Reshaping a nanobody loop against a Bacillaceae sporulation protein

Target, a sporulation protein from Bacillaceae (possibly one domain of it): MYKHVGLIEKQININGVYSLILRKSLLLLGIGSAQIDLILPKNTYKSGECINGYFLIKGGTLAQRIRRIECDLIMDTHSTGLEEILKTSTILSSREINSGESNEIPFNFCLPTLNEPYKRGVSYRLKTRLILDKGIIGKDDDWILIDSE

Starting binder, a nanobody of 124 residues: QVQLVESGGGLVQPGGSLRLSCAASGFTFSDYRMNWVRQPPGKGLEWVSGISPDGSTKTYADSVEGRFTIIRDNDKKMVYLQMTSLKTEDTAVYYCARETLGPKVPGLIQLDVEGQGTQVTVSS

Predicted structure:
């Protein structure tokens, strides 16, 4: 009825292989994956200002290959719950991030010129997605204020 | 009003040729490295080619080297991609993209403006 008994016995005898299969399976779910954090010099900017920051990437439990980093400027309209992407910046890379490794990647993002950036009922954030091989995604959100001047 | 507008895509047979155009406006075009990227059906973005601000350095992905030529005209604020010996694998939406200013990091290309794209379909 069950073929699983033989599998369990083999896994007990080959703990290293079983542990690697488990870590790879967890990575597909984003568990133990590389993490990304956008580091900004301040949280308040003027319309049209260029942000000079960096991404801090910390390696996960296994080496992972970066495909790209996407950073979206999102305007949230609180009364409707609507999200609008105002601008996207993309870093293309094939760099590999080893387990336990930390990397800093320079980031430049010029905010678009906004007609009414200071407006009740809206807020702004930078949404970062670290896109790795096999569709694994790391995420970060950073809330910012945009002034009209 | 930074804007990039691609054109020149279409349907072509394998072995055929196309020339893509990209019109830039709203920024100092000659300051920026410019790139072509593409998105094949059901896949993520892939880099195709890049060109330095003065046009003196051109780079290509291995998959297109020898078949594609990137060209810029700073007076007309145009970027072109001359494609020859097209293959079915070249089928994609092609985007013209501006590379952000800042320190160049080897192996990384940061894009901050992309056009709407132009469809290239290579099919017999």
């Amino acid at each position: 009825m069950y073929k699983h008994v033989g599998l369990i016995e083999k896994q007990i005898n080959i703990n290293g292989v079983y542990s690697l299969i488990l870590r790879k399976s967890l990575l597909l779910l984003g568990i133990g994956s590389a993490q990304i954090d956008l580091i900004l010099p301040k949280n308040t900017y003027k319309s049209g200002e260029c942000i000079n920051g960096y991404f801090l990437i910390k390696g996960g439990t296994l080496a992972q290959r970066i495909r790209r980093i996407e950073c979206d400027l999102i305007m949230d309209t609180h009364s409707t719950g609507l999200e609008e992407i105002l601008k996207t910046s993309t870093i293309l890379s094939s760099r590999e991030i080893n387990s336990g490794e930390s990397n800093e990647i320079p980031f430049n993002f010029c905010l678009p010129t906004l007609n009414e950036p200071y407006k009740r009922g809206v807020s702004y954030r930078l949404k970062t997605r670290l896109i790795l091989d096999k569709g694994i995604i790391g995420k970060d959100d950073d809330w910012i204020l945009i002034d009209s001047e | 009003q930074v804007q990039l507008v691609e054109s020149g895509g279409g349907l072509v047979q394998p072995g055929g040729s196309l020339r893509l155009s990209c019109a830039a406006s709203g920024f100092t075009f000659s300051d920026y490295r410019m790139n072509w990227v593409r998105q094949p059906p059901g896949k993520g973005l892939e880099w195709v080619s890049g060109i330095s601000p003065d046009g003196s350095t051109k780079t290509y992905a291995d998959s297109v080297e020898g078949r594609f030529t990137i060209i810029r005209d700073n007076d007309k604020k145009m970027v072109y991609l001359q494609m020859t010996s097209l293959k079915t694998e070249d089928t994609a939406v092609y985007y013209c993209a501006r590379e952000t200013l800042g320190p160049k990091v080897p192996g990384l290309i940061q894009l901050d403006v992309e056009g709407q794209g132009t469809q290239v379909t290579v099919s017999s």

The site centres on two target strands, K87 to S93 and N103 to N108. The binder's CDR3 loop runs along the first, with binder I109 and L111 making backbone hydrogen bonds to target L92 and T90, while binder L108 and Q110 touch both strands. Residues are numbered sequentially along each chain, not by an antibody scheme.

Every structure and outcome here is computed by a model, not measured in an experiment. Each step starts from the baseline, the best design so far, and is compared with it.

1. Q: How does the binder fare with L101->F + I109->L + D112->G? A: It comes out behind in the prediction. In the baseline, I109 pairs its backbone with target L92, L101 grazes target N108, and D112 lies loosely against target K87, T88 and S89. The altered binder cannot be placed reliably, so its contacts offer no explanation, and none of the three changes can be singled out. The starting design stays.

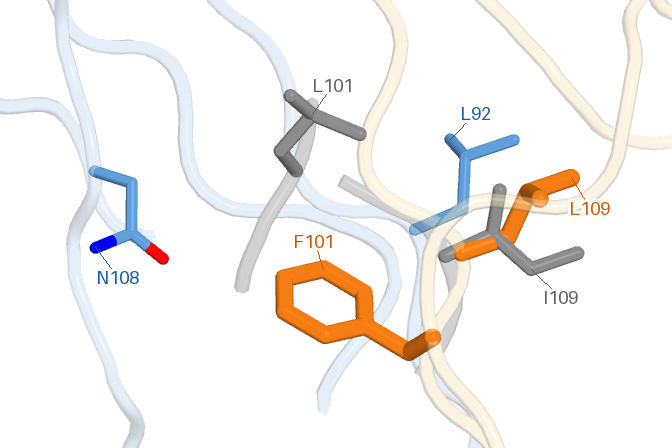
I109->L and L101->F are shown with target L92 and N108, with old side chains in gray, new ones in orange and target residues in blue. The close-ups each come from a single predicted structure, whose polar contacts are dashed; the text goes by what most predictions agree on, which may be fewer bonds.

2. Q: What does P106->G do in the binder's loop? A: The design falls behind in the prediction, and proline stays. Binder P106 only brushes target R95, yet with glycine the model finds no dependable arrangement of the complex. Proline restricts a backbone and glycine frees it, so this residue may matter chiefly for holding the loop in shape.

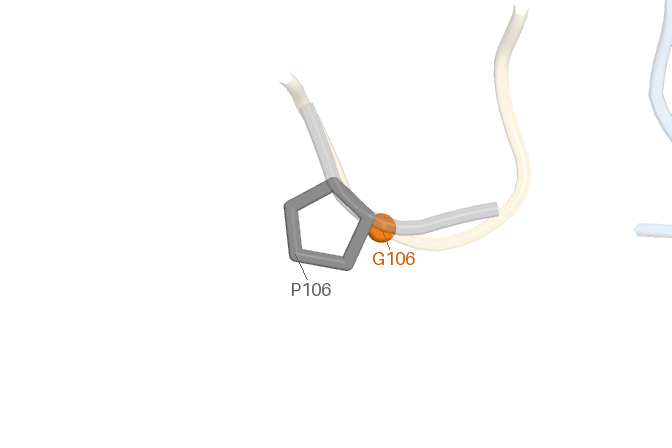
The binder's P106->G change is shown, with no target residue near enough to be drawn.

3. Q: What happens with L108->M? A: The prediction puts it ahead, and it becomes the baseline. Methionine rests against the same target residues as leucine did: I91, S93, R95 and I105. Elsewhere, binder P103 gains a contact with target P106. A longer, unbranched hydrophobic side chain may settle more easily into this patch between the two strands.

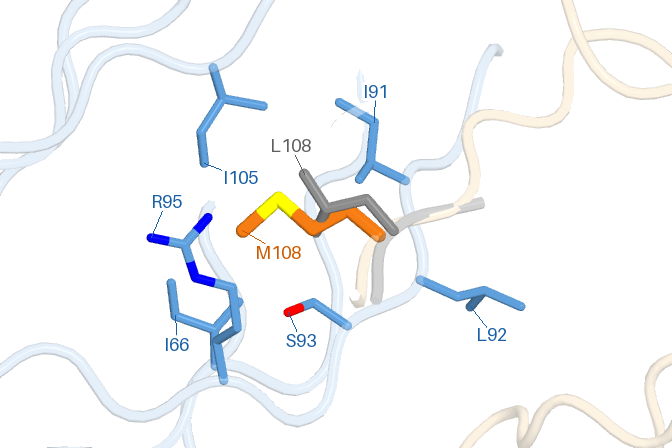
L108->M is shown among target I66, I91, L92, S93, R95 and I105.

4. Q: Where does I109->Y leave the design? A: Behind the baseline in the prediction, so isoleucine is kept. I109 holds target L92 through a backbone hydrogen bond, which tyrosine could in principle make too, but the variant's position on the target is uncertain. The large ring may be hard to accommodate where the two backbones run so close together.

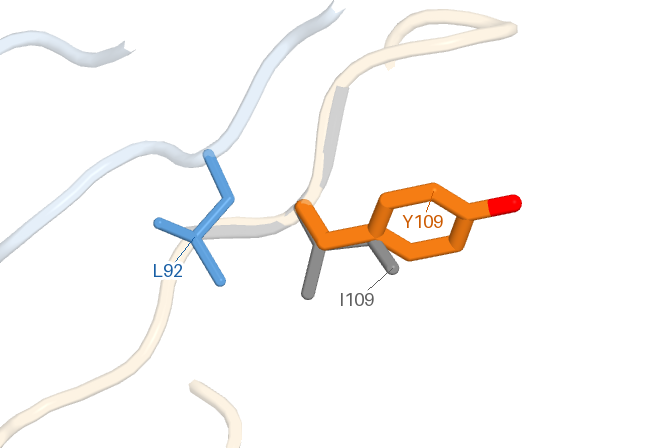
I109->Y is shown beside target L92.

5. Q: What is the effect of D112->R? A: It comes out far behind in the prediction and is dropped. The aspartate makes only glancing contact with target K87, T88 and S89, and the arginine version yields no trustworthy complex. Charge is a plausible cause, since the change puts a positive side chain near target K87, which already has the binder's positive R98 close by.

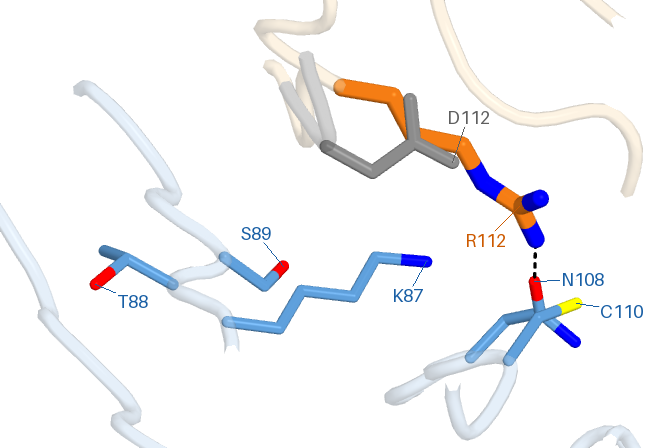
D112->R is shown with target K87, T88, S89, N108 and C110.

6. Q: How does L101->Y compare with the baseline? A: It trails in the prediction, and leucine remains. Binder L101 has no consistent contact with the target in this baseline, and with tyrosine the model is unsure where the binder sits. The contacts do not explain the result. Step 1 also puts an aromatic ring here and falls behind, though together with other changes.

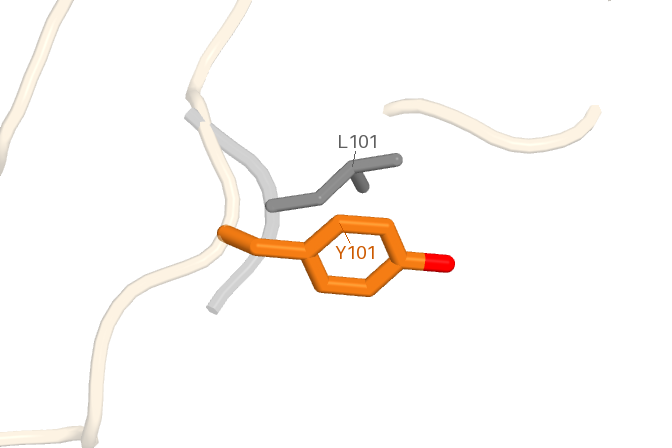
L101->Y is shown, with no target residue close enough to appear.

7. Q: What comes of Q110->L? A: The variant lands behind in the prediction and is set aside. Glutamine hydrogen-bonds to target S89 and to the backbone of target N108, while lying against target I91 and F107. The leucine variant has no reliable placement. Leucine offers hydrophobic surface but no amide, so the likely cost is the loss of a polar link between the two target strands.

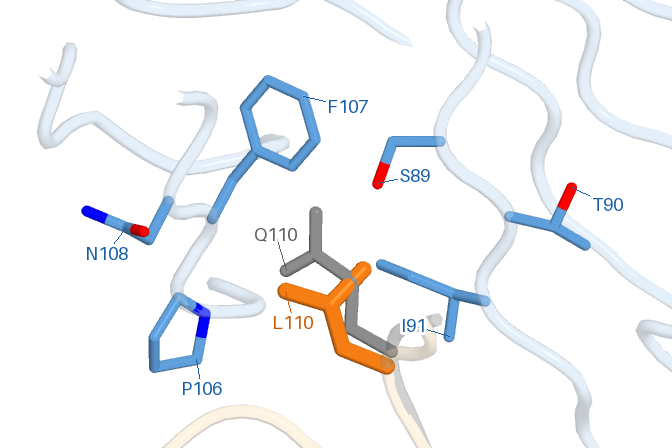
Q110->L is shown with target S89, T90, I91, P106, F107 and N108.

8. Q: What do V105->F + I109->Y + L111->H do together? A: They put the design behind in the prediction, and none is kept. In the baseline, V105 touches target P106 and I109 pairs with target L92. Binder L111 bonds through its backbone to target S89 and T90 and leans on target L92. With three ring-bearing replacements, the complex is too uncertain to read. I109->Y falls behind alone in step 4, so the other two changes cannot be judged from this.

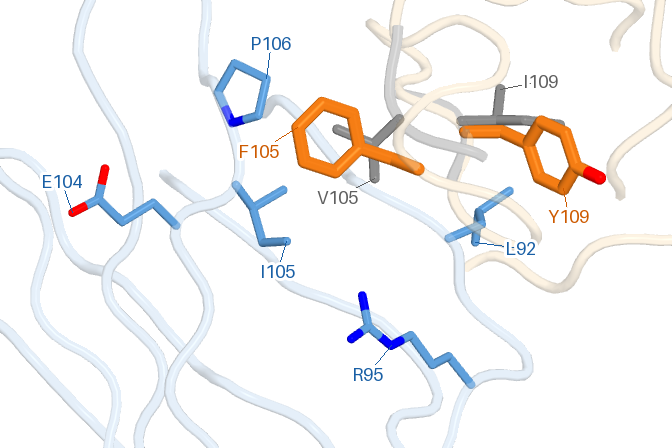
V105->F and I109->Y are shown with target L92, R95, E104, I105 and P106.

9. Q: How about T100->A + M108->I + I109->V? A: The result is about level in the prediction, and the baseline stands. Alanine skims target N108 as threonine did, and valine keeps the backbone bond to target L92. Binder I108 still reaches target R95 and I105 but no longer I91 or S93, and binder P103 loses its contact with target P106. The set is tolerated, perhaps because the backbone pairing survives, though gains and losses could be cancelling.

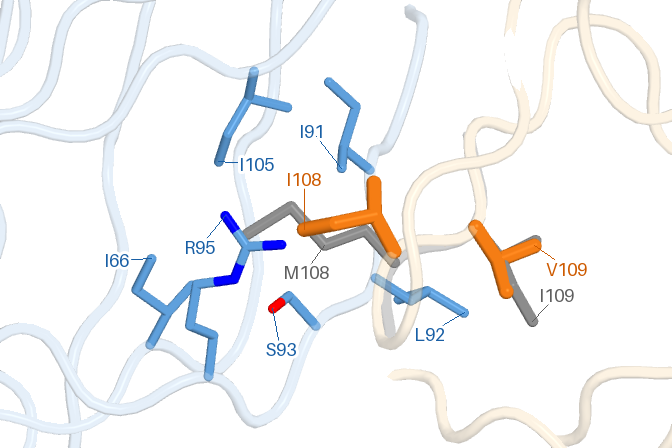
M108->I and I109->V are shown with target I66, I91, L92, S93, R95 and I105.

10. Q: What follows from D112->S? A: It roughly ties with the baseline in the prediction, so aspartate stays. Of target K87, T88 and S89, serine keeps a faint contact only with T88. Binder G107 gains backbone hydrogen bonding to target S94 and binder M108 reaches target I66, while binder L111 loses its bond to target S89. The aspartate's negative charge appears to contribute little from where it sits.

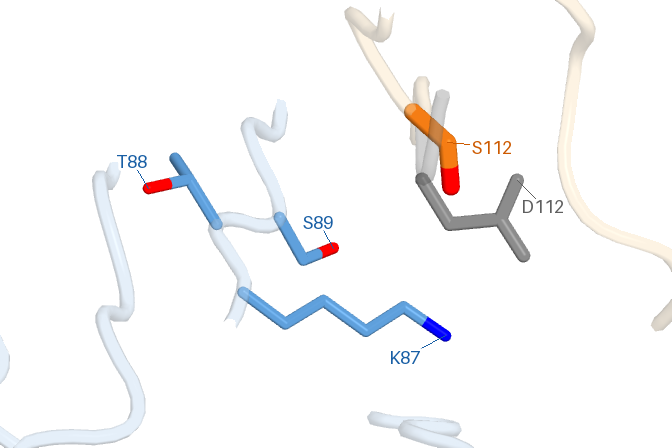
D112->S is shown next to target K87, T88 and S89.

11. Q: How does the design respond to Q110->K? A: It drops far behind in the prediction, and glutamine is retained. The model cannot settle on a complex in place of the one where Q110 bonds to target S89 and N108. Lysine can donate hydrogen bonds but cannot accept them, and it would bring a charge against the hydrophobic target I91 and F107. Either may be costly.

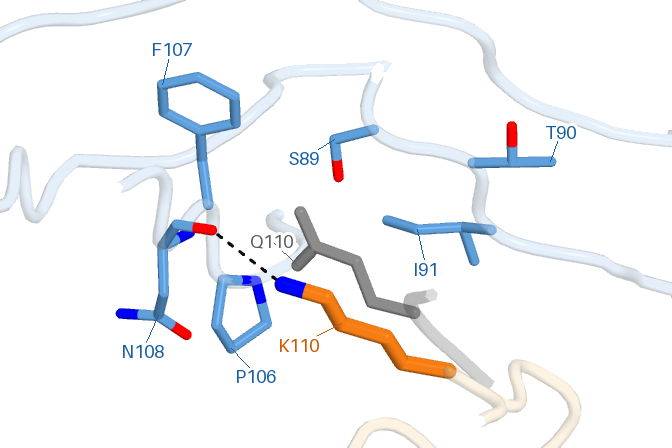
Q110->K is shown with target residues including S89, I91, F107 and N108.

12. Q: What does Q110->T give? A: A design far behind in the prediction, which leaves the baseline as it is. Its placement is too doubtful to show new contacts. Threonine is polar and neutral like glutamine, but it is shorter and branches near the backbone. It probably cannot span the gap between target S89 and the backbone of target N108, which suggests that polarity alone is not enough.

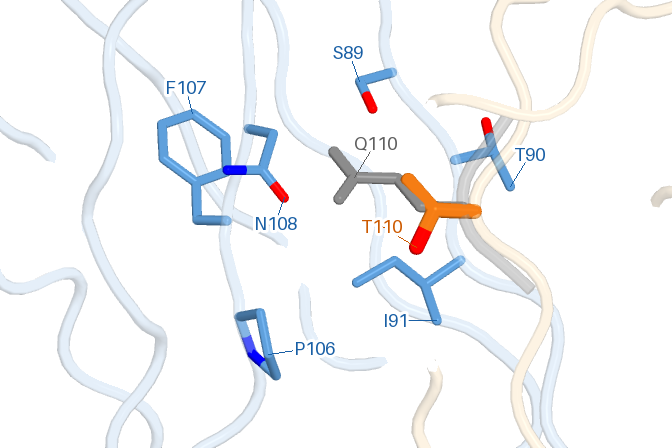
Q110->T is shown with target S89 to I91 and P106 to N108.

13. Q: How does D112->E fare? A: It comes out ahead in the prediction and joins M108 in the baseline. Where aspartate only grazed target K87, T88 and S89, glutamate lies against K87 and forms a salt bridge with it. Binder G107 also gains backbone hydrogen bonding to target S94, but that appears in step 10 without a net benefit. The likelier explanation is that an extra methylene carries the negative charge within reach of the lysine.

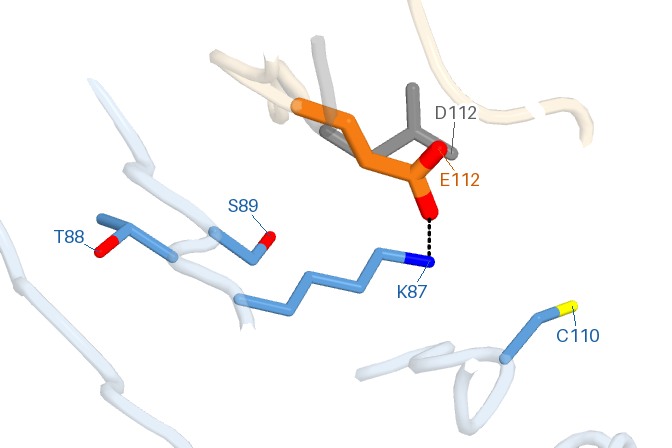
D112->E is shown with target K87, T88, S89 and C110.

14. Q: With binder E112 in place, what does Q110->L do? A: The prediction places it far behind, and it is not kept. Glutamine in this baseline still bonds to target S89 and the backbone of target N108 and rests on target I91, whereas the leucine variant again lacks a credible placement. The nearby salt bridge does not seem to make up for the missing amide.

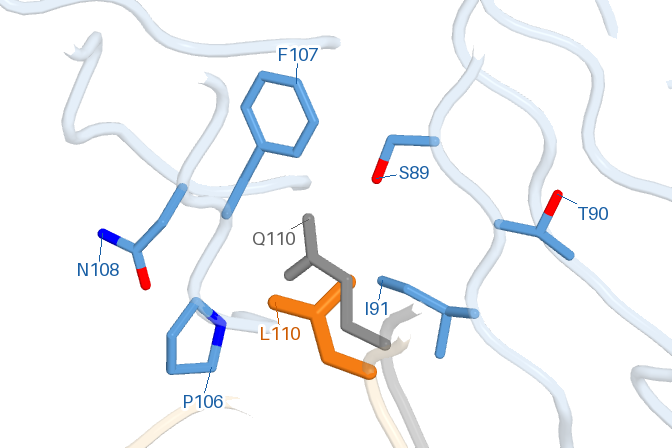
Q110->L is shown amid target S89, T90, I91, P106, F107 and N108.

15. Q: What is the outcome of T100->N? A: The design moves far ahead in the prediction and becomes the baseline. Threonine hardly reaches target N108. Asparagine sits against that residue and hydrogen-bonds to both its side chain and its backbone. An amide can donate and accept hydrogen bonds, which probably lets it turn a marginal contact into an anchor on the second strand.

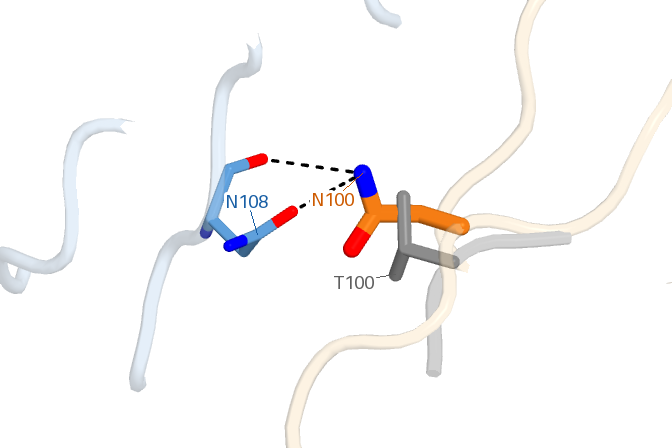
T100->N is shown beside target N108.

16. Q: What happens with G102->L? A: It finishes far behind in the prediction, so the baseline keeps glycine. Glycine only skims target N108, while leucine presses against target P106, F107 and N108. However, binder N100 loses both its hydrogen bonding and its packing with target N108. The new hydrophobic contact seems to come at the expense of a more valuable polar one.

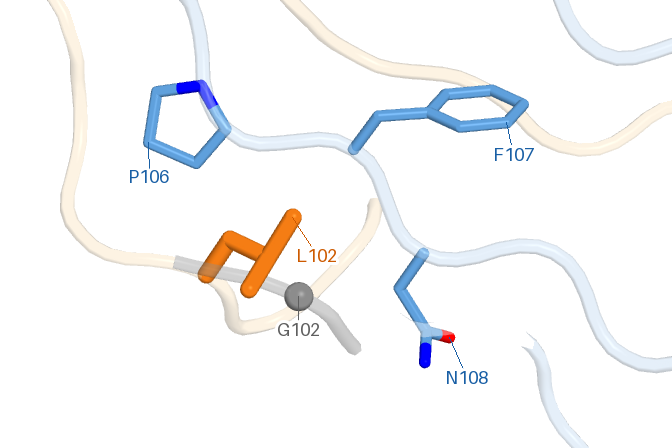
G102->L is shown with target P106, F107 and N108.

17. Q: Where do G102->L + V105->L + L111->V leave the design? A: Ahead in the prediction, and all three are kept. L102 again covers target P106, F107 and N108, but binder N100 now retains its bond to the side chain of target N108, while losing its other contacts there. Binder residue 105 shifts from target I105 and P106 to R95, N103 and I105. V111 preserves the pairing with target T90 and the contact with target L92. Binder L45 newly meets target T90, and binder K104 touches target I91 and bonds to the backbone of target P106, which binder P103 leaves. Set against step 16, the changes at 105 and 111 may let the loop accommodate L102, though their roles cannot be separated.

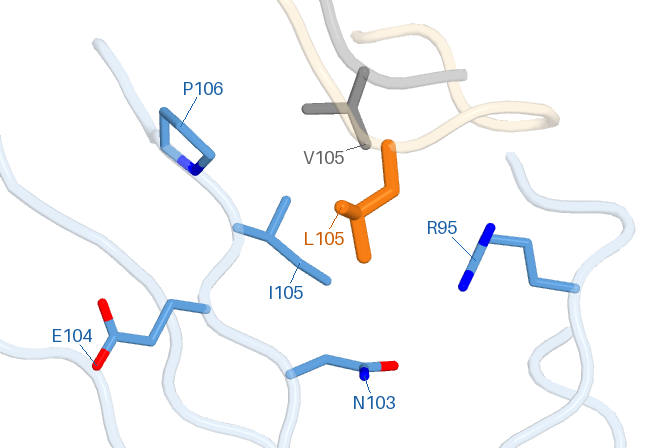
V105->L is shown with target R95, N103, E104, I105 and P106.

The best design overall carries T100->N + G102->L + V105->L + L108->M + L111->V + D112->E. It comes out far ahead of the start in the prediction, and its interface is modelled with confidence.

Final binder: QVQLVESGGGLVQPGGSLRLSCAASGFTFSDYRMNWVRQPPGKGLEWVSGISPDGSTKTYADSVEGRFTIIRDNDKKMVYLQMTSLKTEDTAVYYCARENLLPKLPGMIQVEVEGQGTQVTVSS

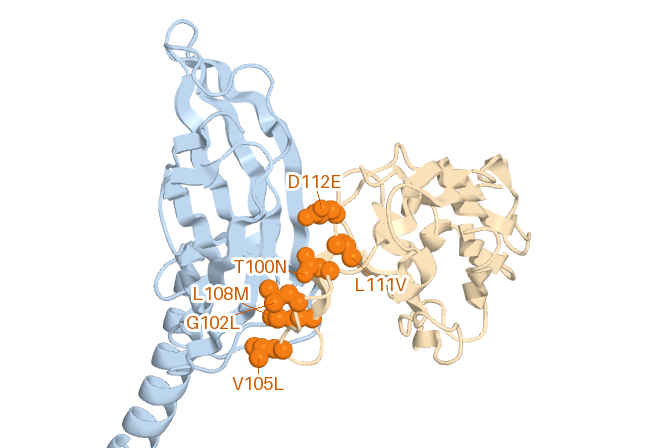
The whole final complex is shown with the target in pale blue, the binder in pale orange and the side chains that differ from the start as orange spheres.

Against this target, the predictions favor a loop that runs like an extra strand beside the site, with binder positions 107, 109 and 111 pairing backbone to backbone with target S94, L92 and T90. Aliphatic side chains suit binder 109 and 111, and methionine at binder 108 suits the patch around target I91 and I105. The favored polar residues appear to need both reach and matching chemistry: binder Q110 between target S89 and N108, binder N100 at target N108, and binder E112 at target K87. Leucine at binder 102 is favored only in the company of binder L105 and V111.

The predictions disfavor leucine, lysine or threonine at binder 110, arginine at 112, tyrosine at 101 or 109, and glycine in place of the binder's P106. They also suggest avoiding added bulk that breaks the link between binder N100 and target N108, even when that bulk makes new contacts of its own.